# Shaping a nanobody against an MmcQ-like protein

Our target is an MmcQ-like protein from Deinococcaceae: MQSVTELRAACAVLPQTQETFPFDASTLVFKAGGKMYALTDIHGDPLTVSLKVQPEYGQELRAAYPAIQPSYHLNKRHWVTLILDGSVPDPLVNELLTGSHALVIRGLTRSAREELGL

Our starting nanobody, numbered sequentially rather than by an antibody scheme: EVQLVESGGGVVQPGGSLRLSCAASGFTYDLIFSYWYRQAAGIERELIASITLFGRTKYADSVKGRFTISRDNSENTMYLQMNSLRAEDTGLYYCVKGYLIDVDTVEFIDVWGQGTLVTVSS

Modelled complex:
């Protein structure tokens, strides 16, 4: 996964995904249930994506992959930035997207999850 | 509460250079954007330079190639390097920082500095 088109497609299959541009025309935020789970610059070259992670797993990922870095100006314990240059295997990228979405969904109220069919 | 303080303004001859600084103090949230605006007398504020949380910069055509925005995360300071200054660059220069106050819902606020005066005259 190395393009905005591939990233958008991978996120679109996740339940209740909404694309938003809350800051400017180039900063794409993926939300589920009103909460951000992924963040990218659509003009980035190489493309990057910032994802929510469990802090301990984030530490392991950053140690194992040079292309997985602490997120700039985000809570570094709970967020990592993936450089989508092909060095992070696609199965891991998809696992991390799904994991970020799941963390956000778990943070919703039970009433909100039920209303959204989650 | 976050406060921004600009410095580095002054009087300079055409063709000269200045470096503006913008330092943040107080409680800070996650920073998402840093901007420089300028305002000449009797004119609306102009966005002249920005840097995103991804490090990507943008410039108004009027300053492109002459001005450079940068930041130092360890000191929470933003800079504007101004080269080849012209009389039309005279004005009050403001730094602005956009902060996330809620990362989950993507709520943010803009914080403005007080301004630093740049005068370009012979």
């Amino acid at each position: 996964m190395q393009s905005v088109t591939e990233l958008r497609a991978a996120c679109a299959v996740l339940p209740q995904t909404q694309e938003t541009f809350p800051f400017d025309a180039s900063t794409l935020v993926f939300k589920a249930g009103g909460k951000m789970y992924a963040l990218t610059d659509i003009h980035g070259d190489p493309l990057t994506v910032s994802l929510k992670v469990q802090p301990e797993y984030g530490q392991e990922l950053r140690a194992a992959y040079p292309a997985i870095q602490p997120s700039y100006h985000l809570n570094k314990r709970h967020w990592v930035t993936l450089i989508l240059d092909g060095s992070v295997p696609d199965p891991l990228v998809n696992e991390l997207l799904t994991g970020s979405h799941a963390l956000v969904i778990r943070g919703l109220t039970r009433s909100a999850r039920e209303e959204l069919g989650l | 509460e976050v406060q921004l303080v600009e410095s580095g303004g002054g009087v300079v001859q055409p063709g000269g250079s200045l470096r503006l600084s913008c330092a943040a103090s107080g409680f800070t949230y996650d920073l998402i954007f840093s901007y420089w605006y300028r305002q000449a007398a009797g004119i609306e504020r102009e966005l002249i330079a920005s840097i995103t949380l991804f490090g990507r910069t943008k410039y108004a055509d009027s300053v492109k190639g002459r001005f450079t925005i940068s930041r130092d995360n360890s000191e929470n300071t933003m800079y504007l390097q101004m080269n080849s200054l012209r009389a039309e660059d005279t004005g009050l220069y403001y730094c602005v920082k956009g902060y996330l106050i809620d990362v989950d819902t993507v709520e943010f606020i803009d914080v403005w500095g007080q301004g630093t005066l740049v005068t370009v005259s012979s």

Every structure and outcome we discuss is a computed prediction, with no experimental measurement behind it.

## Round 1: F33N

We begin in the binder's CDR1, where F33 rests against the target's F23 and D24. With F33N, predicted affinity rises, and we have a new incumbent.

N33 hydrogen-bonds to D24 and the backbone of F23, so a small amide may suit this acidic loop better than a ring. Other contacts shift too, including those around target H73.

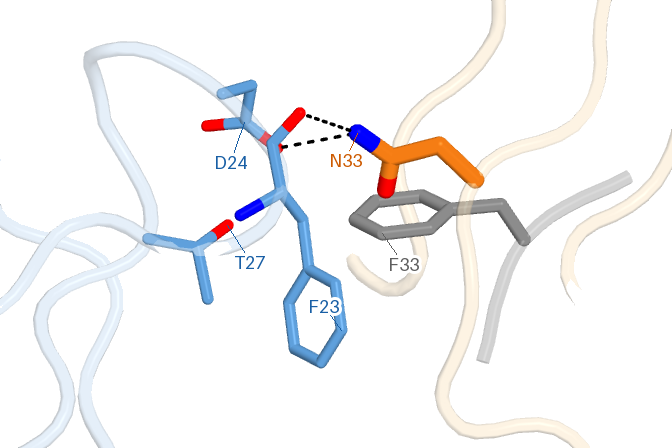
Here is F33N beside target F23 and D24, with the old side chain gray, the new one orange and the target blue. Dashes in these pictures mark polar contacts in a single prediction; some don't hold up in repeat predictions, and the text doesn't count them.

## Round 2: L53M/F54Y

In CDR2, L53 currently touches target F23 and H73, while F54 lies across T27, L39, T40 and D41. The L53M/F54Y variant is a better predicted binder and takes over.

M53 contacts target L39 and H73, adding a backbone hydrogen bond with the latter, and Y54 retains T27, T40 and D41. The pair may fit this surface more closely, though we cannot credit either swap alone.

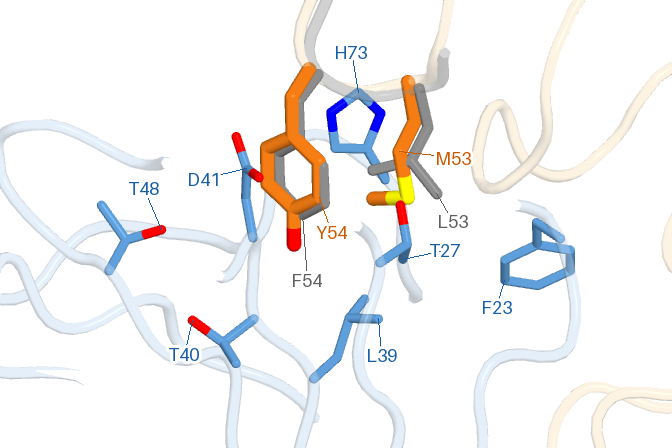
We see L53M/F54Y among target T27, L39, T40, D41 and H73.

## Round 3: R56S

Further along CDR2, R56 forms a salt bridge with target D41, leans on H43 and hydrogen-bonds to that histidine's backbone. Predicted affinity falls with R56S, so we keep the incumbent.

Serine makes no lasting contact, probably because it is too short to reach those partners.

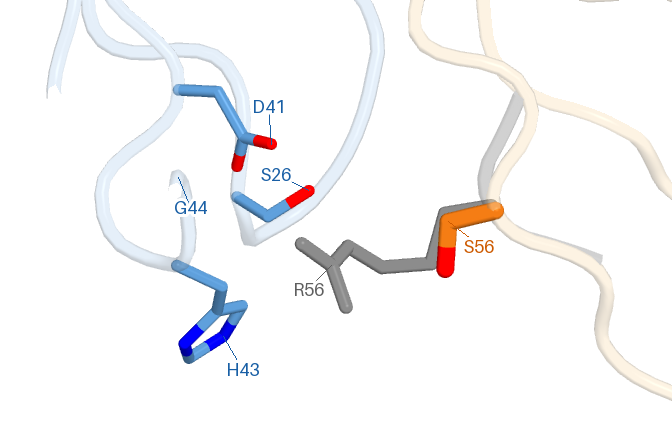
R56S is shown with target D41 and H43.

## Round 4: Y54R

Now take the binder's Y54, lying on target T27, T40 and D41. Y54R is expected to be a much weaker binder, and the tyrosine stays.

Arginine touches target D41 and hydrogen-bonds to T48, but leaves T27 and T40, while binder N33, M53 and R56 lose hydrogen bonds. A nearby acid apparently does not make a positive charge a substitute for the ring.

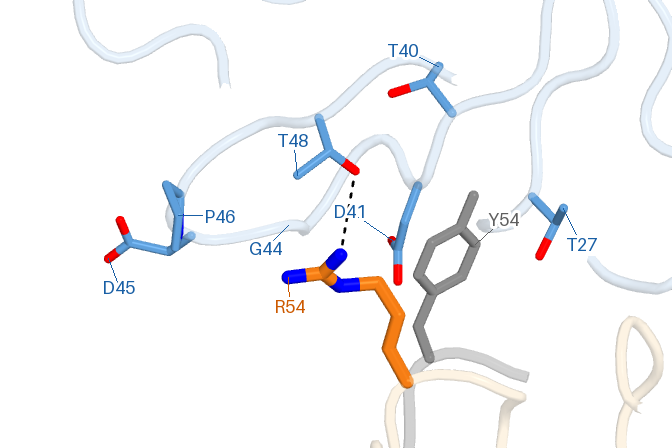
Y54R appears with target T27, T40, D41 and T48.

## Round 5: I32D

Back in CDR1, I32 sits against target F23. I32D gives a poorer predicted binder, which we set aside.

Aspartate only grazes F23. The likely cost is putting a charge, which prefers water, where a hydrocarbon side chain meets an aromatic ring.

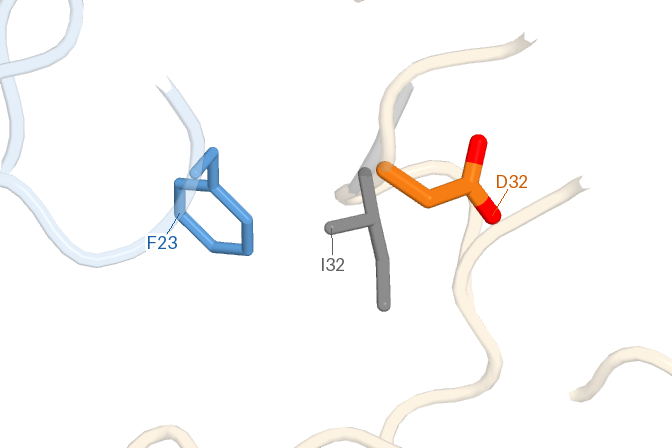
This view shows I32D beside target F23.

## Round 6: R56T

We return to the binder's R56, partner of target D41 and H43. With R56T, predicted affinity falls steeply, and the incumbent holds.

Like serine, threonine finds no stable contact, presumably lacking the reach and charge. The contacts do not explain why its penalty is larger.

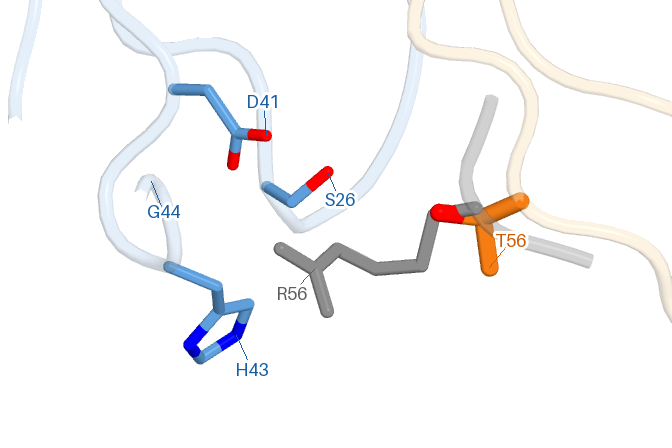
Target D41 and H43 accompany R56T.

## Round 7: D30K/Y54P

In CDR1, D30 just brushes target H73; in CDR2, Y54 covers target T27, T40 and D41. D30K/Y54P is a far poorer predicted binder, so neither swap survives.

The variant cannot be placed reliably on the target. Proline removes the aromatic ring and constrains the backbone, but the charge reversal could also contribute.

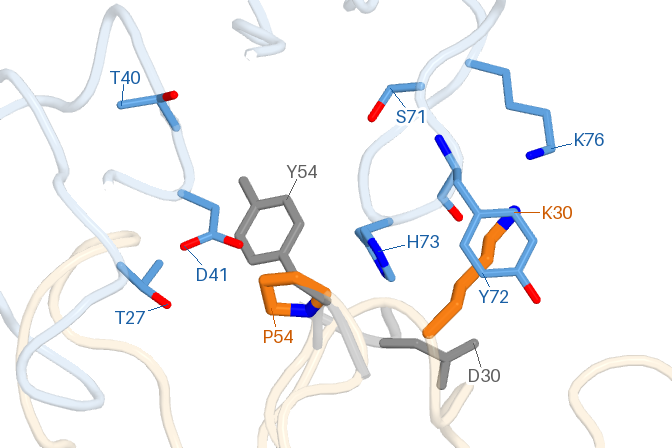
D30K/Y54P is overlaid on the incumbent's pose near target T27, T40, D41 and H73.

## Round 8: I32L/Y54D

This pair changes binder I32, against target F23, and binder Y54, against T27, T40 and D41. Predicted affinity falls sharply for I32L/Y54D, and we discard it.

L32 still meets F23. D54 hydrogen-bonds to target S26 but sits near the acidic D24 and D41, and the binder's R56 loses its salt bridge. Repulsion is a plausible cause, although the swaps are not tested separately.

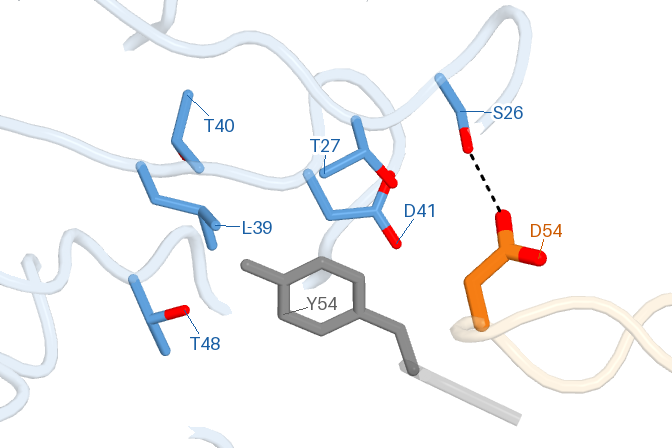
The Y54D swap is shown with target S26, T27, T40 and D41.

## Round 9: Y35I/R56Y

Y35 in CDR1 scarcely reaches target F23, whereas R56 engages target D41 and H43. We expect Y35I/R56Y to be a much weaker binder, and the incumbent remains.

No dependable pose emerges. Tyrosine cannot form arginine's salt bridge, which may matter, but Y35I could share the blame.

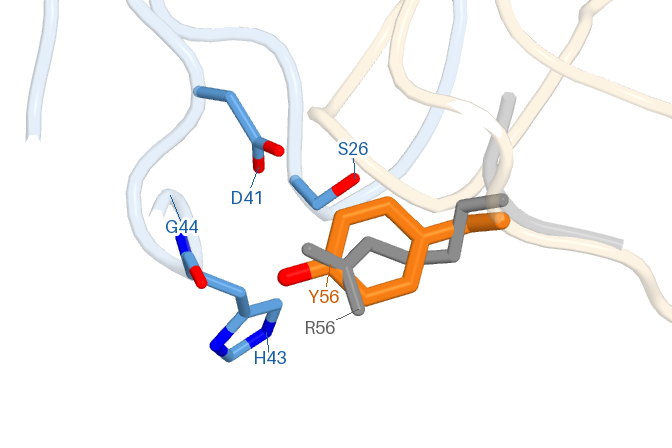
R56Y is superimposed on the incumbent's pose beside target D41 and H43.

## Round 10: R56K

What about R56K, which keeps a positive charge where the binder meets target D41 and H43? Predicted affinity falls a long way, so arginine stays.

Lysine preserves the H43 contacts but misses the D41 salt bridge, and binder N33 loses its bond to the target backbone. Charge alone seems insufficient: arginine's broad guanidinium group may be what spans these partners.

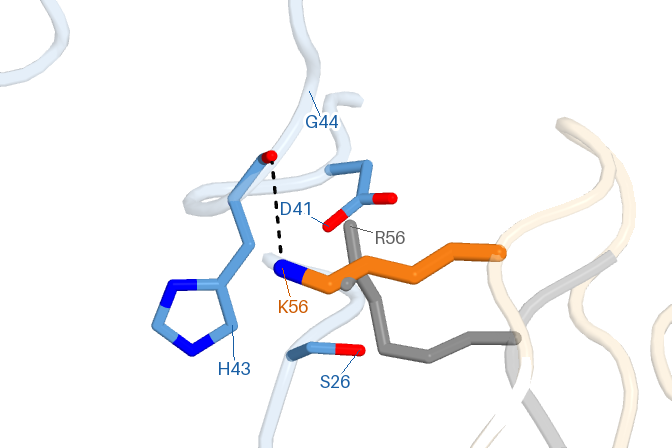
Here R56K appears alongside target D41 and H43.

## Round 11: Y29F

Y29 in CDR1 has no persistent target contact, and Y29F removes its hydroxyl. The result is a much poorer predicted binder, which we drop.

Its placement is uncertain, and the contacts offer no explanation. Perhaps the hydroxyl helps hold the loop in shape.

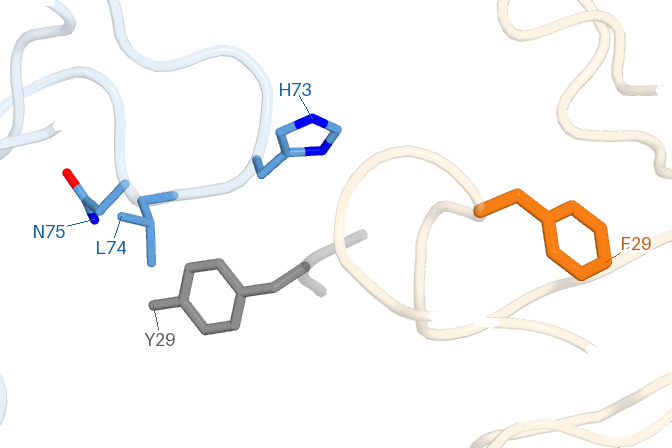
Y29F is laid onto the incumbent's pose with target H73, L74 and N75.

## Round 12: G98M

In CDR3, G98 has neither a side chain nor a persistent target contact. G98M is expected to be a stronger binder and becomes the incumbent.

Methionine settles against target F23, probably extending the hydrophobic enclosure around that ring. Elsewhere, binder L31 and E75 gain hydrogen bonds with target H73, which may also help.

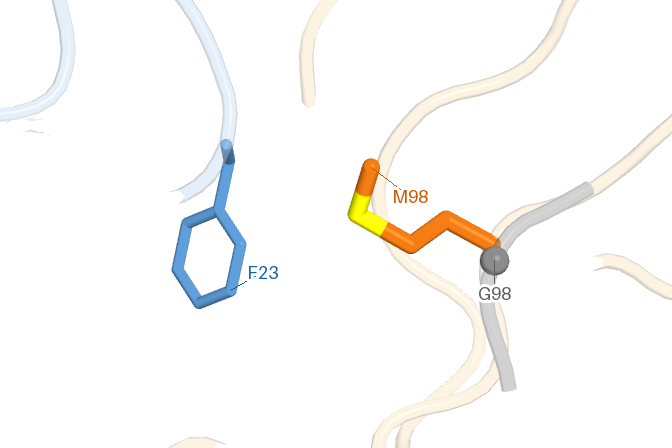
We see G98M next to target F23.

## Round 13: T52N

T52 in CDR2 rests against target D24. Predicted affinity is essentially unchanged by T52N, so we retain threonine.

Asparagine hydrogen-bonds to target D24 and S26. Those bonds may simply repay the cost of taking polar groups out of water.

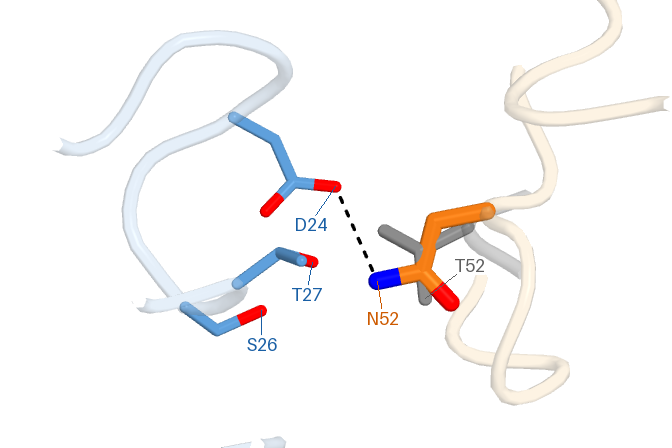
T52N is drawn with target D24 and S26.

## Round 14: D30Y/I32Y

In CDR1, D30 now skims target H73, L74 and N75, while I32 contacts target F23. D30Y/I32Y is a far poorer predicted binder, and the incumbent stands.

We have no trustworthy pose to inspect. The added rings might crowd the loop, but we cannot separate their effects.

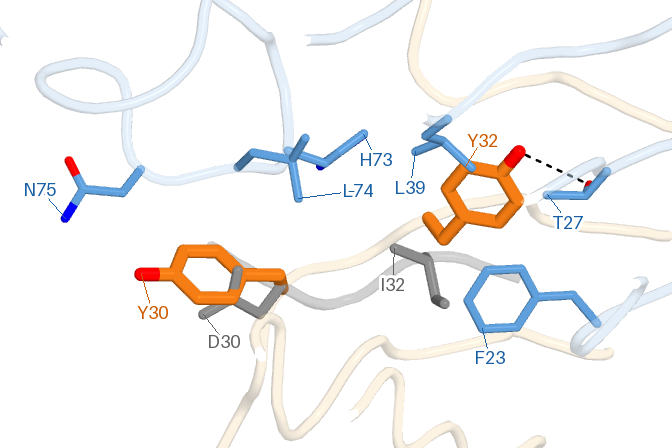
D30Y/I32Y is mapped onto the incumbent's pose near target F23, H73, L74 and N75.

## Round 15: T105H

T105 in CDR3 lightly touches target K31 and G34. With T105H, predicted affinity holds about level, and we keep the incumbent.

Histidine lies against target K35, while binder E75 loses its hydrogen bond to H73. These changes may cancel, or both may matter little.

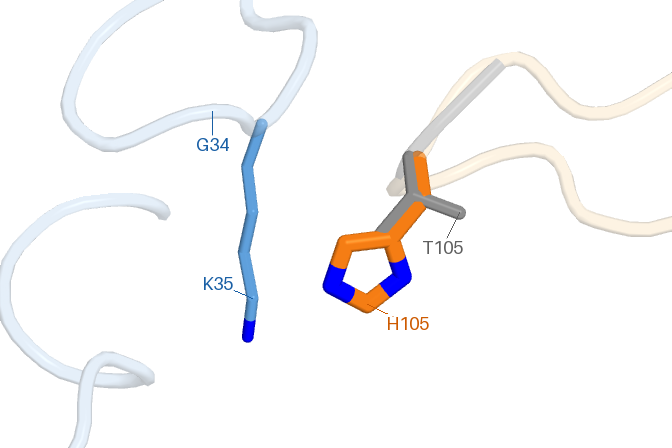
Target G34 and K35 are shown with T105H.

## Round 16: R56P/D104N

Binder R56 engages target D41 and H43, while D104 in CDR3 forms a salt bridge with target K52 and pairs backbones with M36. Predicted affinity falls heavily with R56P/D104N, and we keep neither swap.

P56 has no sustained contact; N104 keeps the backbone pairing and hydrogen-bonds to K52. Binder L31 and E75 also lose their bonds to target H73. The missing salt bridges probably matter, but other swaps at 56 are costly alone, so the effect of D104N remains unknown.

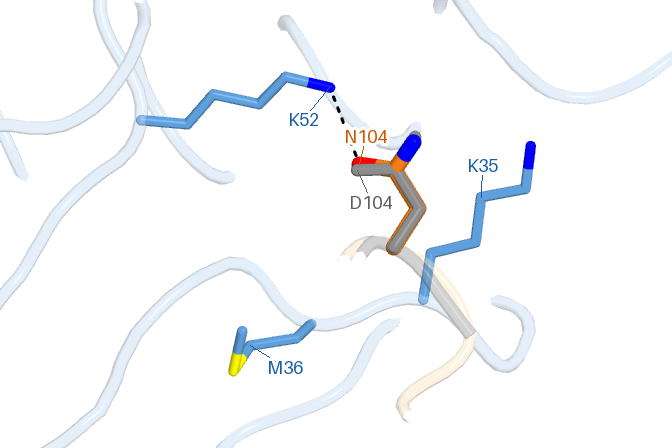
The D104N swap appears with target M36 and K52.

## What this target wants

Our best design carries F33N/L53M/F54Y/G98M and is expected to be a much stronger binder than the start: EVQLVESGGGVVQPGGSLRLSCAASGFTYDLINSYWYRQAAGIERELIASITMYGRTKYADSVKGRFTISRDNSENTMYLQMNSLRAEDTGLYYCVKMYLIDVDTVEFIDVWGQGTLVTVSS

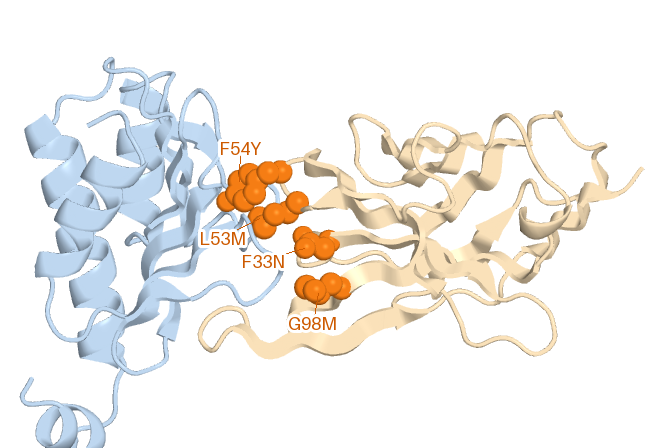
The whole complex shows the target in pale blue, the binder in pale orange and the changed side chains as orange spheres.

So what do we take away? The predictions favor hydrophobic side chains around target F23, supplied by binder I32, M98, L100, V106 and F108, with a small polar residue at 33 to meet target D24.

In CDR2, they favor methionine at 53 together with tyrosine at 54, and arginine at 56 to engage target D41 and H43. Binder D104 adds a modelled salt bridge to target K52, though its value is never isolated. Positions 52 and 105 tolerate the polar alternatives tried.

The predictions argue against aspartate at 32, trading the ring at 54 for a charge, and replacing R56, even with lysine. They also favor keeping binder Y29, a reminder that a residue can matter without steadily touching the target.